Researcher: A tryptophan, one of three in the site, offers a binder its broad aromatic face on this target, an HTH hxlR-type domain-containing protein from Actinomycetes.

The target sequence is MSGTVGSRSGTIRYVTSDQGFLADCRARLAFDLLAHTWNAVVLWALREGPVRHGELRGRIGGISQKVLTETLRRLEFNGLVDRRAHGGAPPRVEYELTPLGRTLLPAIDAVGAWAFEHGDDVLAAQDRHGHPRGHAATDGSAGAPSPDRPGGRG

The starting minibinder, 66 residues long, is MSLREEYRELIKKARKSPKFTPIEKAIASFLFFIALINGDFEGIDPDDLESLERFAEKMKKKLKEQ

Backbone model:
């Protein structure tokens, strides 16, 4: 009889303190920031100090000017990046991490390291869940096809 | 070969190679994580995917250099 604490009270409180906290708007914001394709990359690339847009684009390699501009705007809106415009024509513009933005660097590193170390386990699990228990060929039809909306938005 | 498998192999090689800076290794690892949670890159905007492909090409070039 070891280790099983049968607590079945979970009607409206399915999530307890820690798990409910992670679903809180604060925790969700952090995960949303990390889940965006280029947010973490741009934050990491700024870790060494202020960088001009063109140099930052070169450091990341492959990112388009449009995507980098949109990403920087989003990060600035969220208080993670400051845009510095030095006077002149044309103005010299640099981007740098705010103190708040810098606090995310350890988390970004941890998530990246985790993905490198354990990504294969995630992929294997995804592959298993794509095939129902040994009936792989018997149904013959793809699961739910994409329920597309072919322009019904009036 | 899927873009997921190709990118994973590039990250494995880059992580062990002295040709890549720590920031490049971190960027590659994080982009791989994003691909994992978006289901083999299917949920990624076309512009982001194009950028990922260009990044992968740069990594391939660095791995082939002497």
């Amino acid at each position: 009889m070891s280790g099983t604490v049968g607590s079945r009270s979970g009607t409206i409180r399915y999530v307890t303190s820690d798990q409910g906290f992670l679903a809180d708007c604060r925790a969700r914001l952090a995960f949303d920031l990390l889940a965006h394709t280029w947010n973490a990359v741009v934050l990491w690339a700024l870790r060494e100090g202020p960088v001009r847009h063109g140099e930052l684009r070169g450091r990341i390699g492959g990112i388009s000017q449009k995507v980098l501009t949109e990403t920087l705007r989003r990060l600035e809106f969220n208080g993670l990046v400051d845009r510095r415009a030095h006077g002149g024509a044309p103005p010299r513009v640099e981007y740098e991490l705010t103190p708040l933005g810098r606090t995310l660097l350890p988390a970004i590193d941890a998530v990246g390291a985790w993905a490198f170390e354990h990504g294969d386990d995630v992929l294997a699990a995804q592959d298993r869940h794509g095939h129902p228990r040994g009936h792989a060929a018997t149904d013959g039809s793809a699961g739910a096809p994409s329920p597309d909306r072919p322009g019904g938005r009036g | 070969m899927s873009l997921r498998e190709e990118y994973r192999e590039l990250i494995k090689k880059a992580r062990k190679s002295p040709k890549f800076t720590p920031i490049e290794k971190a960027i590659a690892s994080f982009l791989f994580f994003i691909a994992l949670i978006n289901g083999d890159f299917e949920g990624i905007d076309p512009d982001d995917l194009e950028s990922l492909e260009r990044f992968a090409e740069k990594m391939k070039k660095k791995l082939k250099e002497q």

Modeller: All structures and binding outcomes here are computed, with none measured in a lab. Each design is compared with the parent sequence, the best so far, and every change is in the binder. The starting design has no reliable placement on the target.

Researcher: After phenylalanine 55 to tyrosine, in helix 3, does predicted binding go down?

Modeller: No, it stays about level. The design still has no settled position, so the added hydroxyl tells us little.

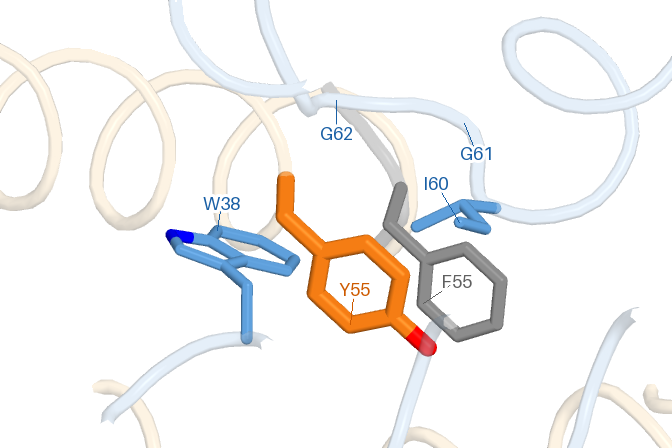
Phenylalanine 55 to tyrosine near target Trp38 and Ile60, with the old side chain gray, the new one orange and target residues blue. In every panel, a dashed line is a polar contact in that particular model; the description keeps to bonds found in a majority of the models.

Researcher: True or false: leucine 36 to isoleucine in helix 2, with arginine 54 to glycine in helix 3, weakens predicted binding.

Modeller: False; it is about the same. Ile36 lies against target Leu123 and Gly54 grazes target Gly62, but the parent sequence stays.

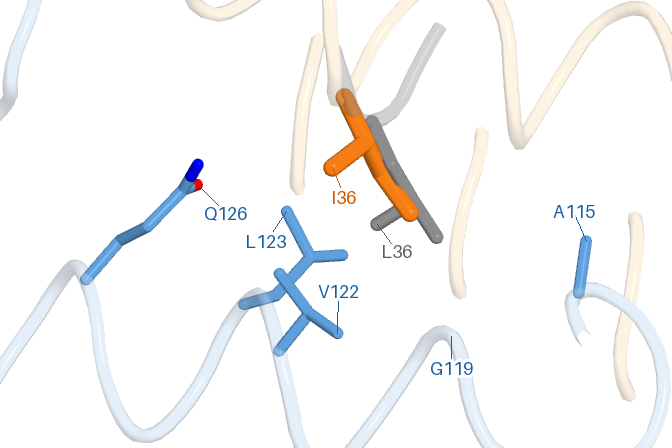
Leucine 36 to isoleucine, with target Val122, Leu123 and Gln126.

Researcher: With isoleucine 23 to leucine and phenylalanine 30 to leucine, both in helix 2, is the binder expected to hold on as well?

Modeller: Yes, about as well. Neither sequence docks convincingly, so there are no contacts to compare.

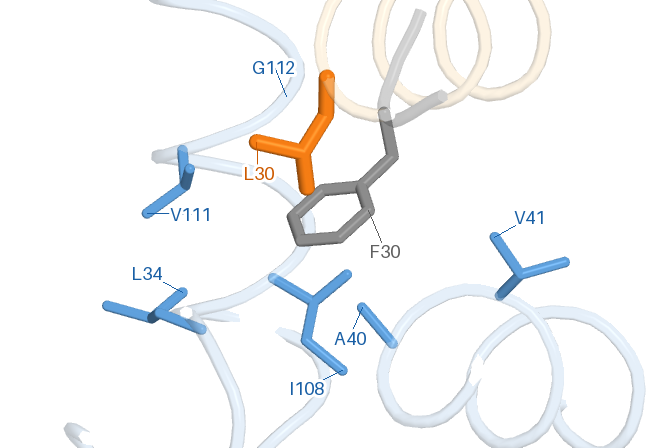
Phenylalanine 30 to leucine, with target Ala40, Val41 and Ile108.

Researcher: Would isoleucine 34 to asparagine in helix 2, plus serine 51 to leucine in helix 3, hurt the modelled grip?

Modeller: Yes, it would weaken it. Without a dependable placement, the cause is unclear, and the pair is dropped.

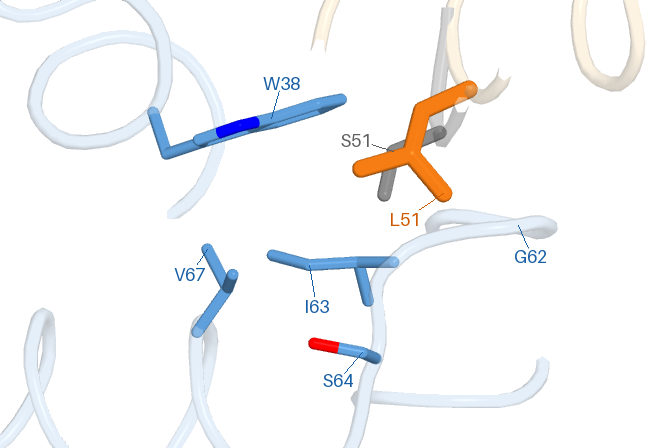
Serine 51 to leucine, with target Trp38, Ile63 and Ser64.

Researcher: Does predicted binding fall after alanine 26 to methionine, in helix 2?

Modeller: No, it rises, giving a new parent sequence. The binder now has a defined position, with Met26 against target Trp44. The long, flexible side chain probably reaches a ring that alanine's methyl cannot.

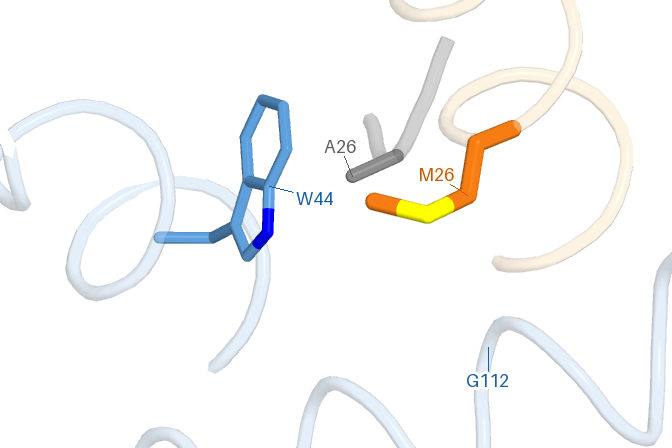
Alanine 26 to methionine, with target Trp44 and Gly112.

Researcher: Binder Arg15, in helix 1, rests on target Phe116 and hydrogen-bonds to its backbone. Binder Asp47, in helix 3, forms a salt bridge with target Lys66. True or false: arginine 15 to tyrosine with aspartate 47 to glutamate lowers predicted binding.

Modeller: False; it is roughly unchanged, and neither is kept. Tyr15 touches Phe116 without the hydrogen bond. Glu47 keeps the salt bridge but, like aspartate, sits near the negative charge of target Glu70.

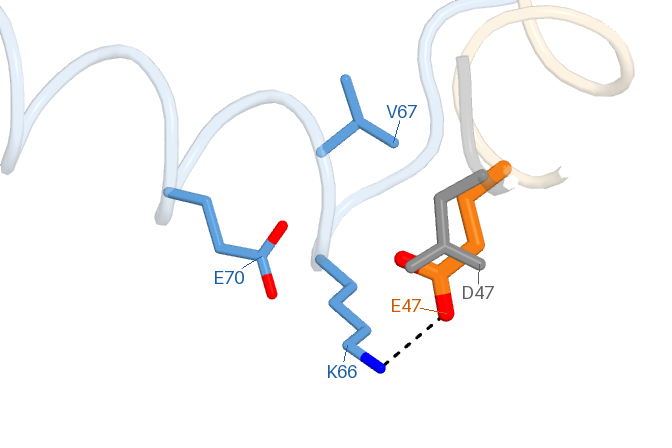
Aspartate 47 to glutamate, with target Lys66 and Glu70.

Researcher: Binder Leu52, in helix 3, touches target Trp38. Does the modelled hold survive leucine 52 to methionine?

Modeller: Yes, and it improves, so Met52 stays. It meets target Thr37 instead, while binder Ile11 gains contact with target Phe116. An unbranched side chain may let the binder settle more comfortably.

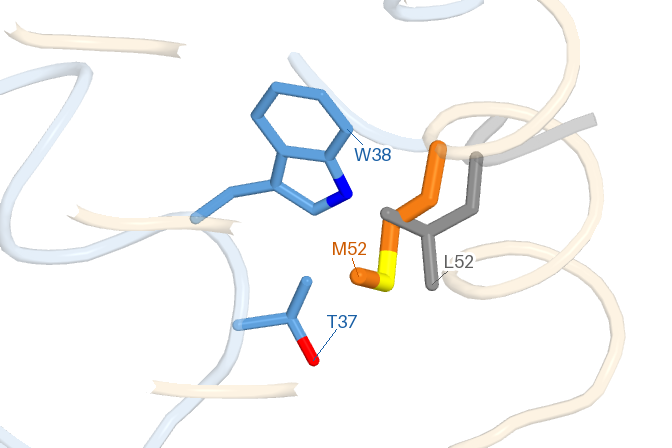
Leucine 52 to methionine, with target Thr37 and Trp38.

Researcher: Besides that Ile11 contact from helix 1, binder Phe30 sits among target Leu34, Ala40, Ile108 and Val111. Would isoleucine 11 to glutamine with phenylalanine 30 to leucine hurt predicted binding?

Modeller: No, it would improve it, and both carry forward. Gln11 still touches Phe116, and Leu30 trades Leu34 for target Val41. Binder Lys12 gains a salt bridge to target Asp120, while binder Phe32 and Met52 reach target Ala115 and Trp38, respectively. Leucine may fit this nonpolar hollow better, but neither change can be credited alone.

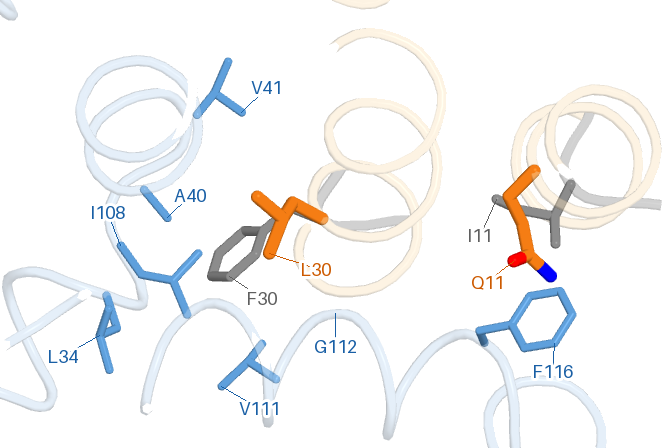
Phenylalanine 30 to leucine and isoleucine 11 to glutamine, with target Val41, Ile108 and Phe116.

Researcher: In helix 2, Ile27 touches target Val41 and Ile60, and Ser29 touches target Gly112. After isoleucine 27 to arginine and serine 29 to aspartate, does predicted binding drop?

Modeller: Yes, steeply, so both are discarded. The binder shifts, and Arg27 leaves Ile60 and hydrogen-bonds to the backbone of target Thr37. Asp29 stays against Gly112, while binder Leu31 loses target Trp38. Burying charges against this largely nonpolar surface is probably costly, though either change could be responsible.

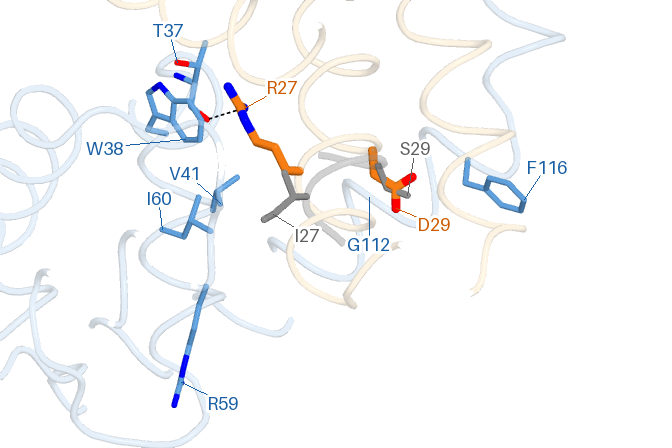
Isoleucine 27 to arginine and serine 29 to aspartate, with target Thr37, Val41 and Gly112.

Researcher: Binder Ile23 contacts target Trp44, Ala45 and Arg59. True or false: isoleucine 23 to leucine, alone this time, reduces predicted binding.

Modeller: False; it is far better, and this becomes the parent sequence. Leu23 keeps all three contacts and adds target Ile60. Branching farther from the backbone probably fills the pocket better. The same change made no evident difference in the earlier pair, perhaps because that binder had no settled position.

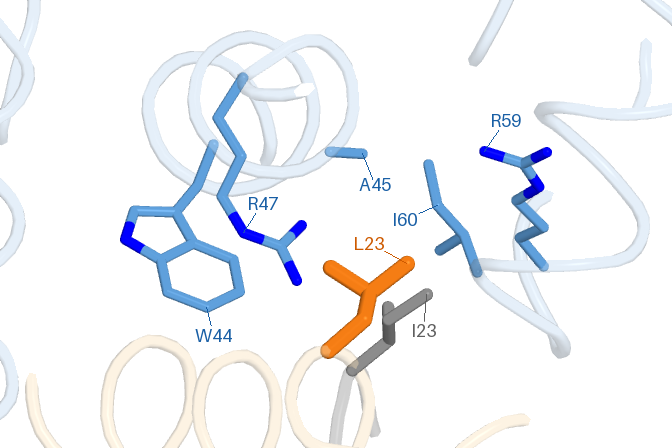
Isoleucine 23 to leucine, with target Trp44, Ala45, Arg59 and Ile60.

Researcher: Given those four contacts, is the modelled hold as good after leucine 23 to valine?

Modeller: No, it is far weaker, so leucine stays. Val23 keeps Trp44 and Ala45 but loses Arg59 and Ile60. The order of leucine, isoleucine, then valine suggests that reach across the pocket matters.

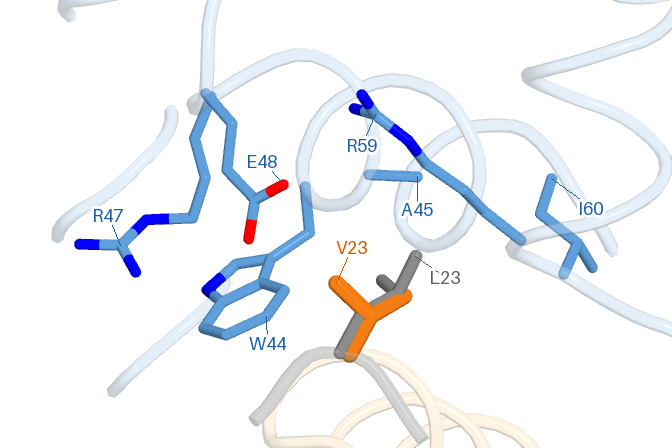
Leucine 23 to valine, with target Trp44, Ala45, Arg59 and Ile60.

Researcher: Binder Arg4, in helix 1, lies on target Leu123 and hydrogen-bonds to target Gln126. Would arginine 4 to leucine hurt the predicted grip?

Modeller: Yes, badly, and it is rejected. The binder no longer docks reliably. Leucine cannot make that hydrogen bond, which may help anchor the helix.

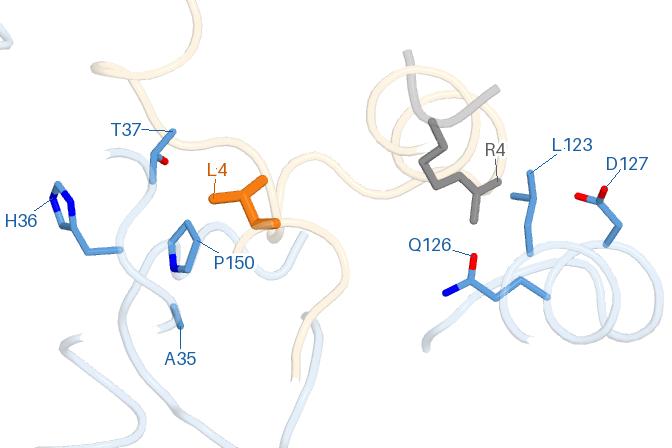
Arginine 4 to leucine, laid onto the earlier design's pose, with target Leu123 and Gln126.

Researcher: Binder Leu36 touches target Gly119, Val122 and Leu123, and its backbone hydrogen-bonds to target Gln126. Ile44, in a binder loop, brushes target Thr37 and Gly151. Does predicted binding fall with leucine 36 to arginine and isoleucine 44 to leucine?

Modeller: Yes, sharply, so neither stays. The binder moves, Arg36 only skims Gln126, and Leu44 only skims Thr37. Binder Arg4 loses both its partners. Losing nonpolar contact at position 36 is a plausible cause, though the pair cannot prove it.

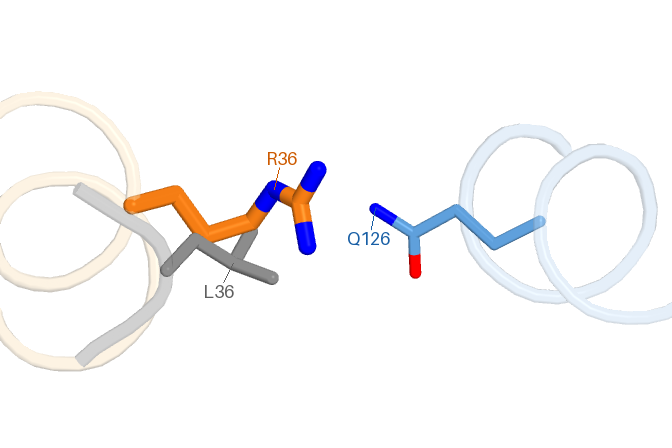
Leucine 36 to arginine beside target Gln126, with the old binder laid onto the new pose.

Researcher: True or false: from those same Leu36 contacts, leucine 36 to asparagine alone weakens predicted binding.

Modeller: True, and leucine remains. Asn36 hydrogen-bonds to Gln126 but gives up Gly119, Val122 and Leu123. This patch seems to prefer a nonpolar side chain, consistent with isoleucine's harmless showing in an earlier pair.

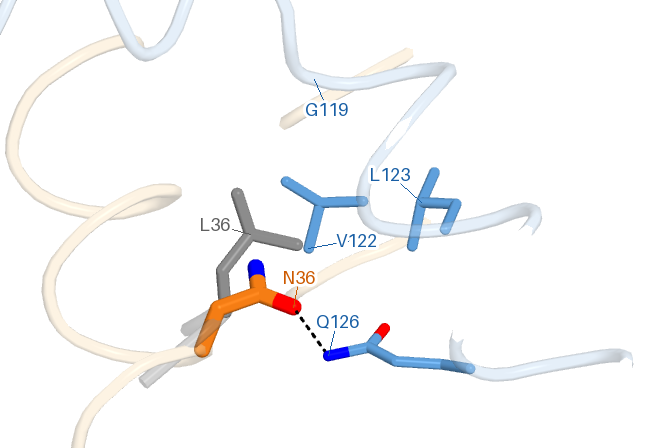
Leucine 36 to asparagine, with target Val122, Leu123 and Gln126.

Researcher: Binder Arg8, in helix 1, touches target Leu123 and forms a salt bridge with target Asp120. Is arginine 8 to valine expected to hold on as well?

Modeller: No, less well, so arginine stays. Val8 keeps only Leu123, and the lost charge pairing is the likely cost.

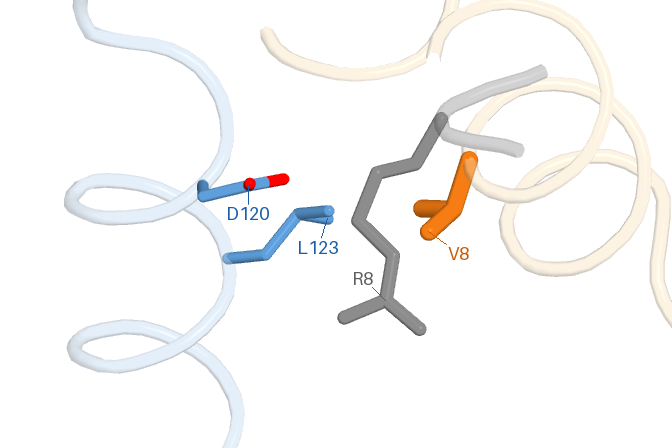
Arginine 8 to valine, with target Asp120 and Leu123.

Researcher: Binder Met1 and Phe41 lie outside the helices, with no lasting target contact. Would methionine 1 to proline with phenylalanine 41 to threonine hurt the modelled grip?

Modeller: No, it would improve it, and both are kept. Neither new residue makes steady contact either. Binder Phe32 gains target Leu123, Leu36 loses target Gly119, and binder Glu5 no longer sits near the like charge of target Asp127. These shifts do not clearly explain the gain.

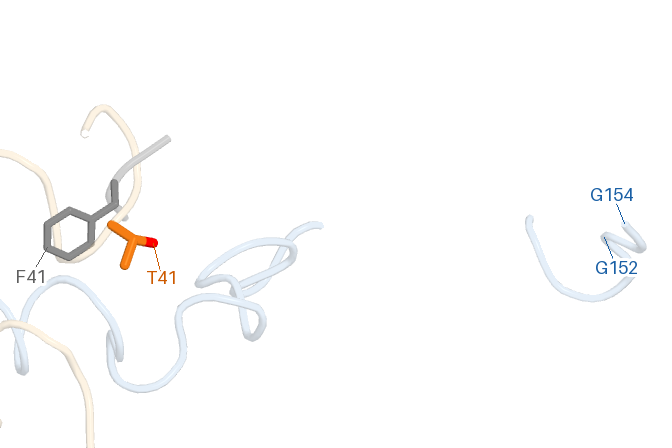
Phenylalanine 41 to threonine, with target Gly152 and Gly154.

Researcher: Binder Arg4 still meets target Leu123 and Gln126, and binder Arg54 touches target Gly62. After arginine 4 to lysine and arginine 54 to asparagine, does predicted binding go down?

Modeller: No, it stays about level, so the parent sequence stands. Lys4 keeps Leu123 and the hydrogen bond to Gln126, and Asn54 still touches Gly62. Unlike leucine, lysine offers a long chain with a donor at its tip, which is probably what position 4 needs.

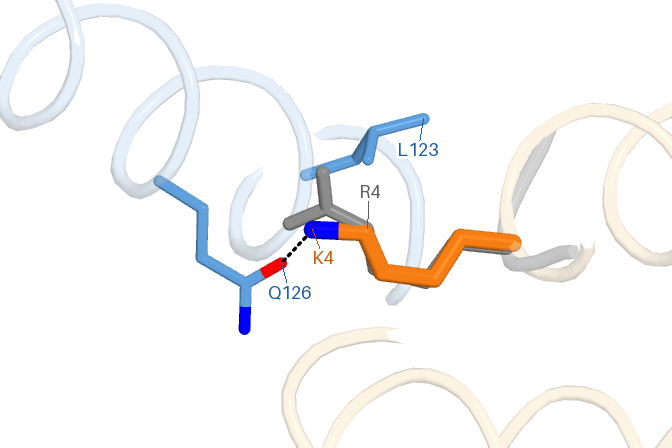
Arginine 4 to lysine, with target Leu123 and Gln126.

Researcher: Which design is best overall?

Modeller: The one with Pro1, Gln11, Leu23, Met26, Leu30, Thr41 and Met52. Its interface is confidently modelled, and its predicted binding is far better than at the start.

Its sequence is PSLREEYRELQKKARKSPKFTPLEKMIASLLFFIALINGDTEGIDPDDLESMERFAEKMKKKLKEQ

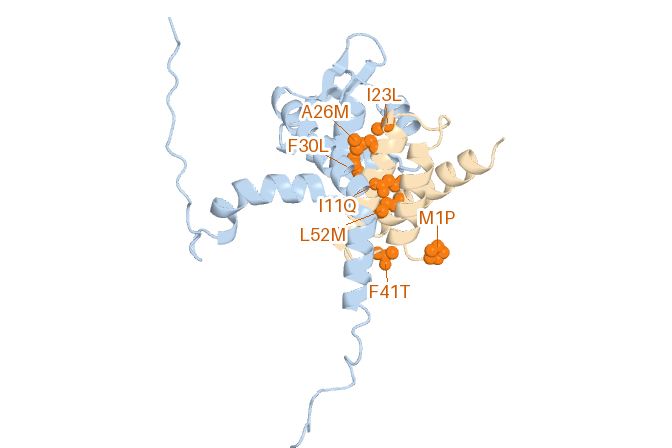
The final complex, with the target pale blue, the binder pale orange and side chains that differ from the start as orange spheres.

Researcher: What does this target want from a binder?

Modeller: The predictions favor a nonpolar face on helix 2. Leu23 and Met26 meet target Trp44, with Leu23 reaching on to target Ile60. Ile27 and Leu30 cover target Val41, and Leu36 lies on target Val122 and Leu123. From helix 3, Met52 meets target Thr37 and Trp38.

Along helix 1, they favor long, positive side chains: arginine or lysine at 4 for target Gln126, and Arg8 and Lys12 for target Asp120. They argue against shortening position 23, making 36 polar, charging 27 and 29 together, or giving up the polar tips at 4 and 8.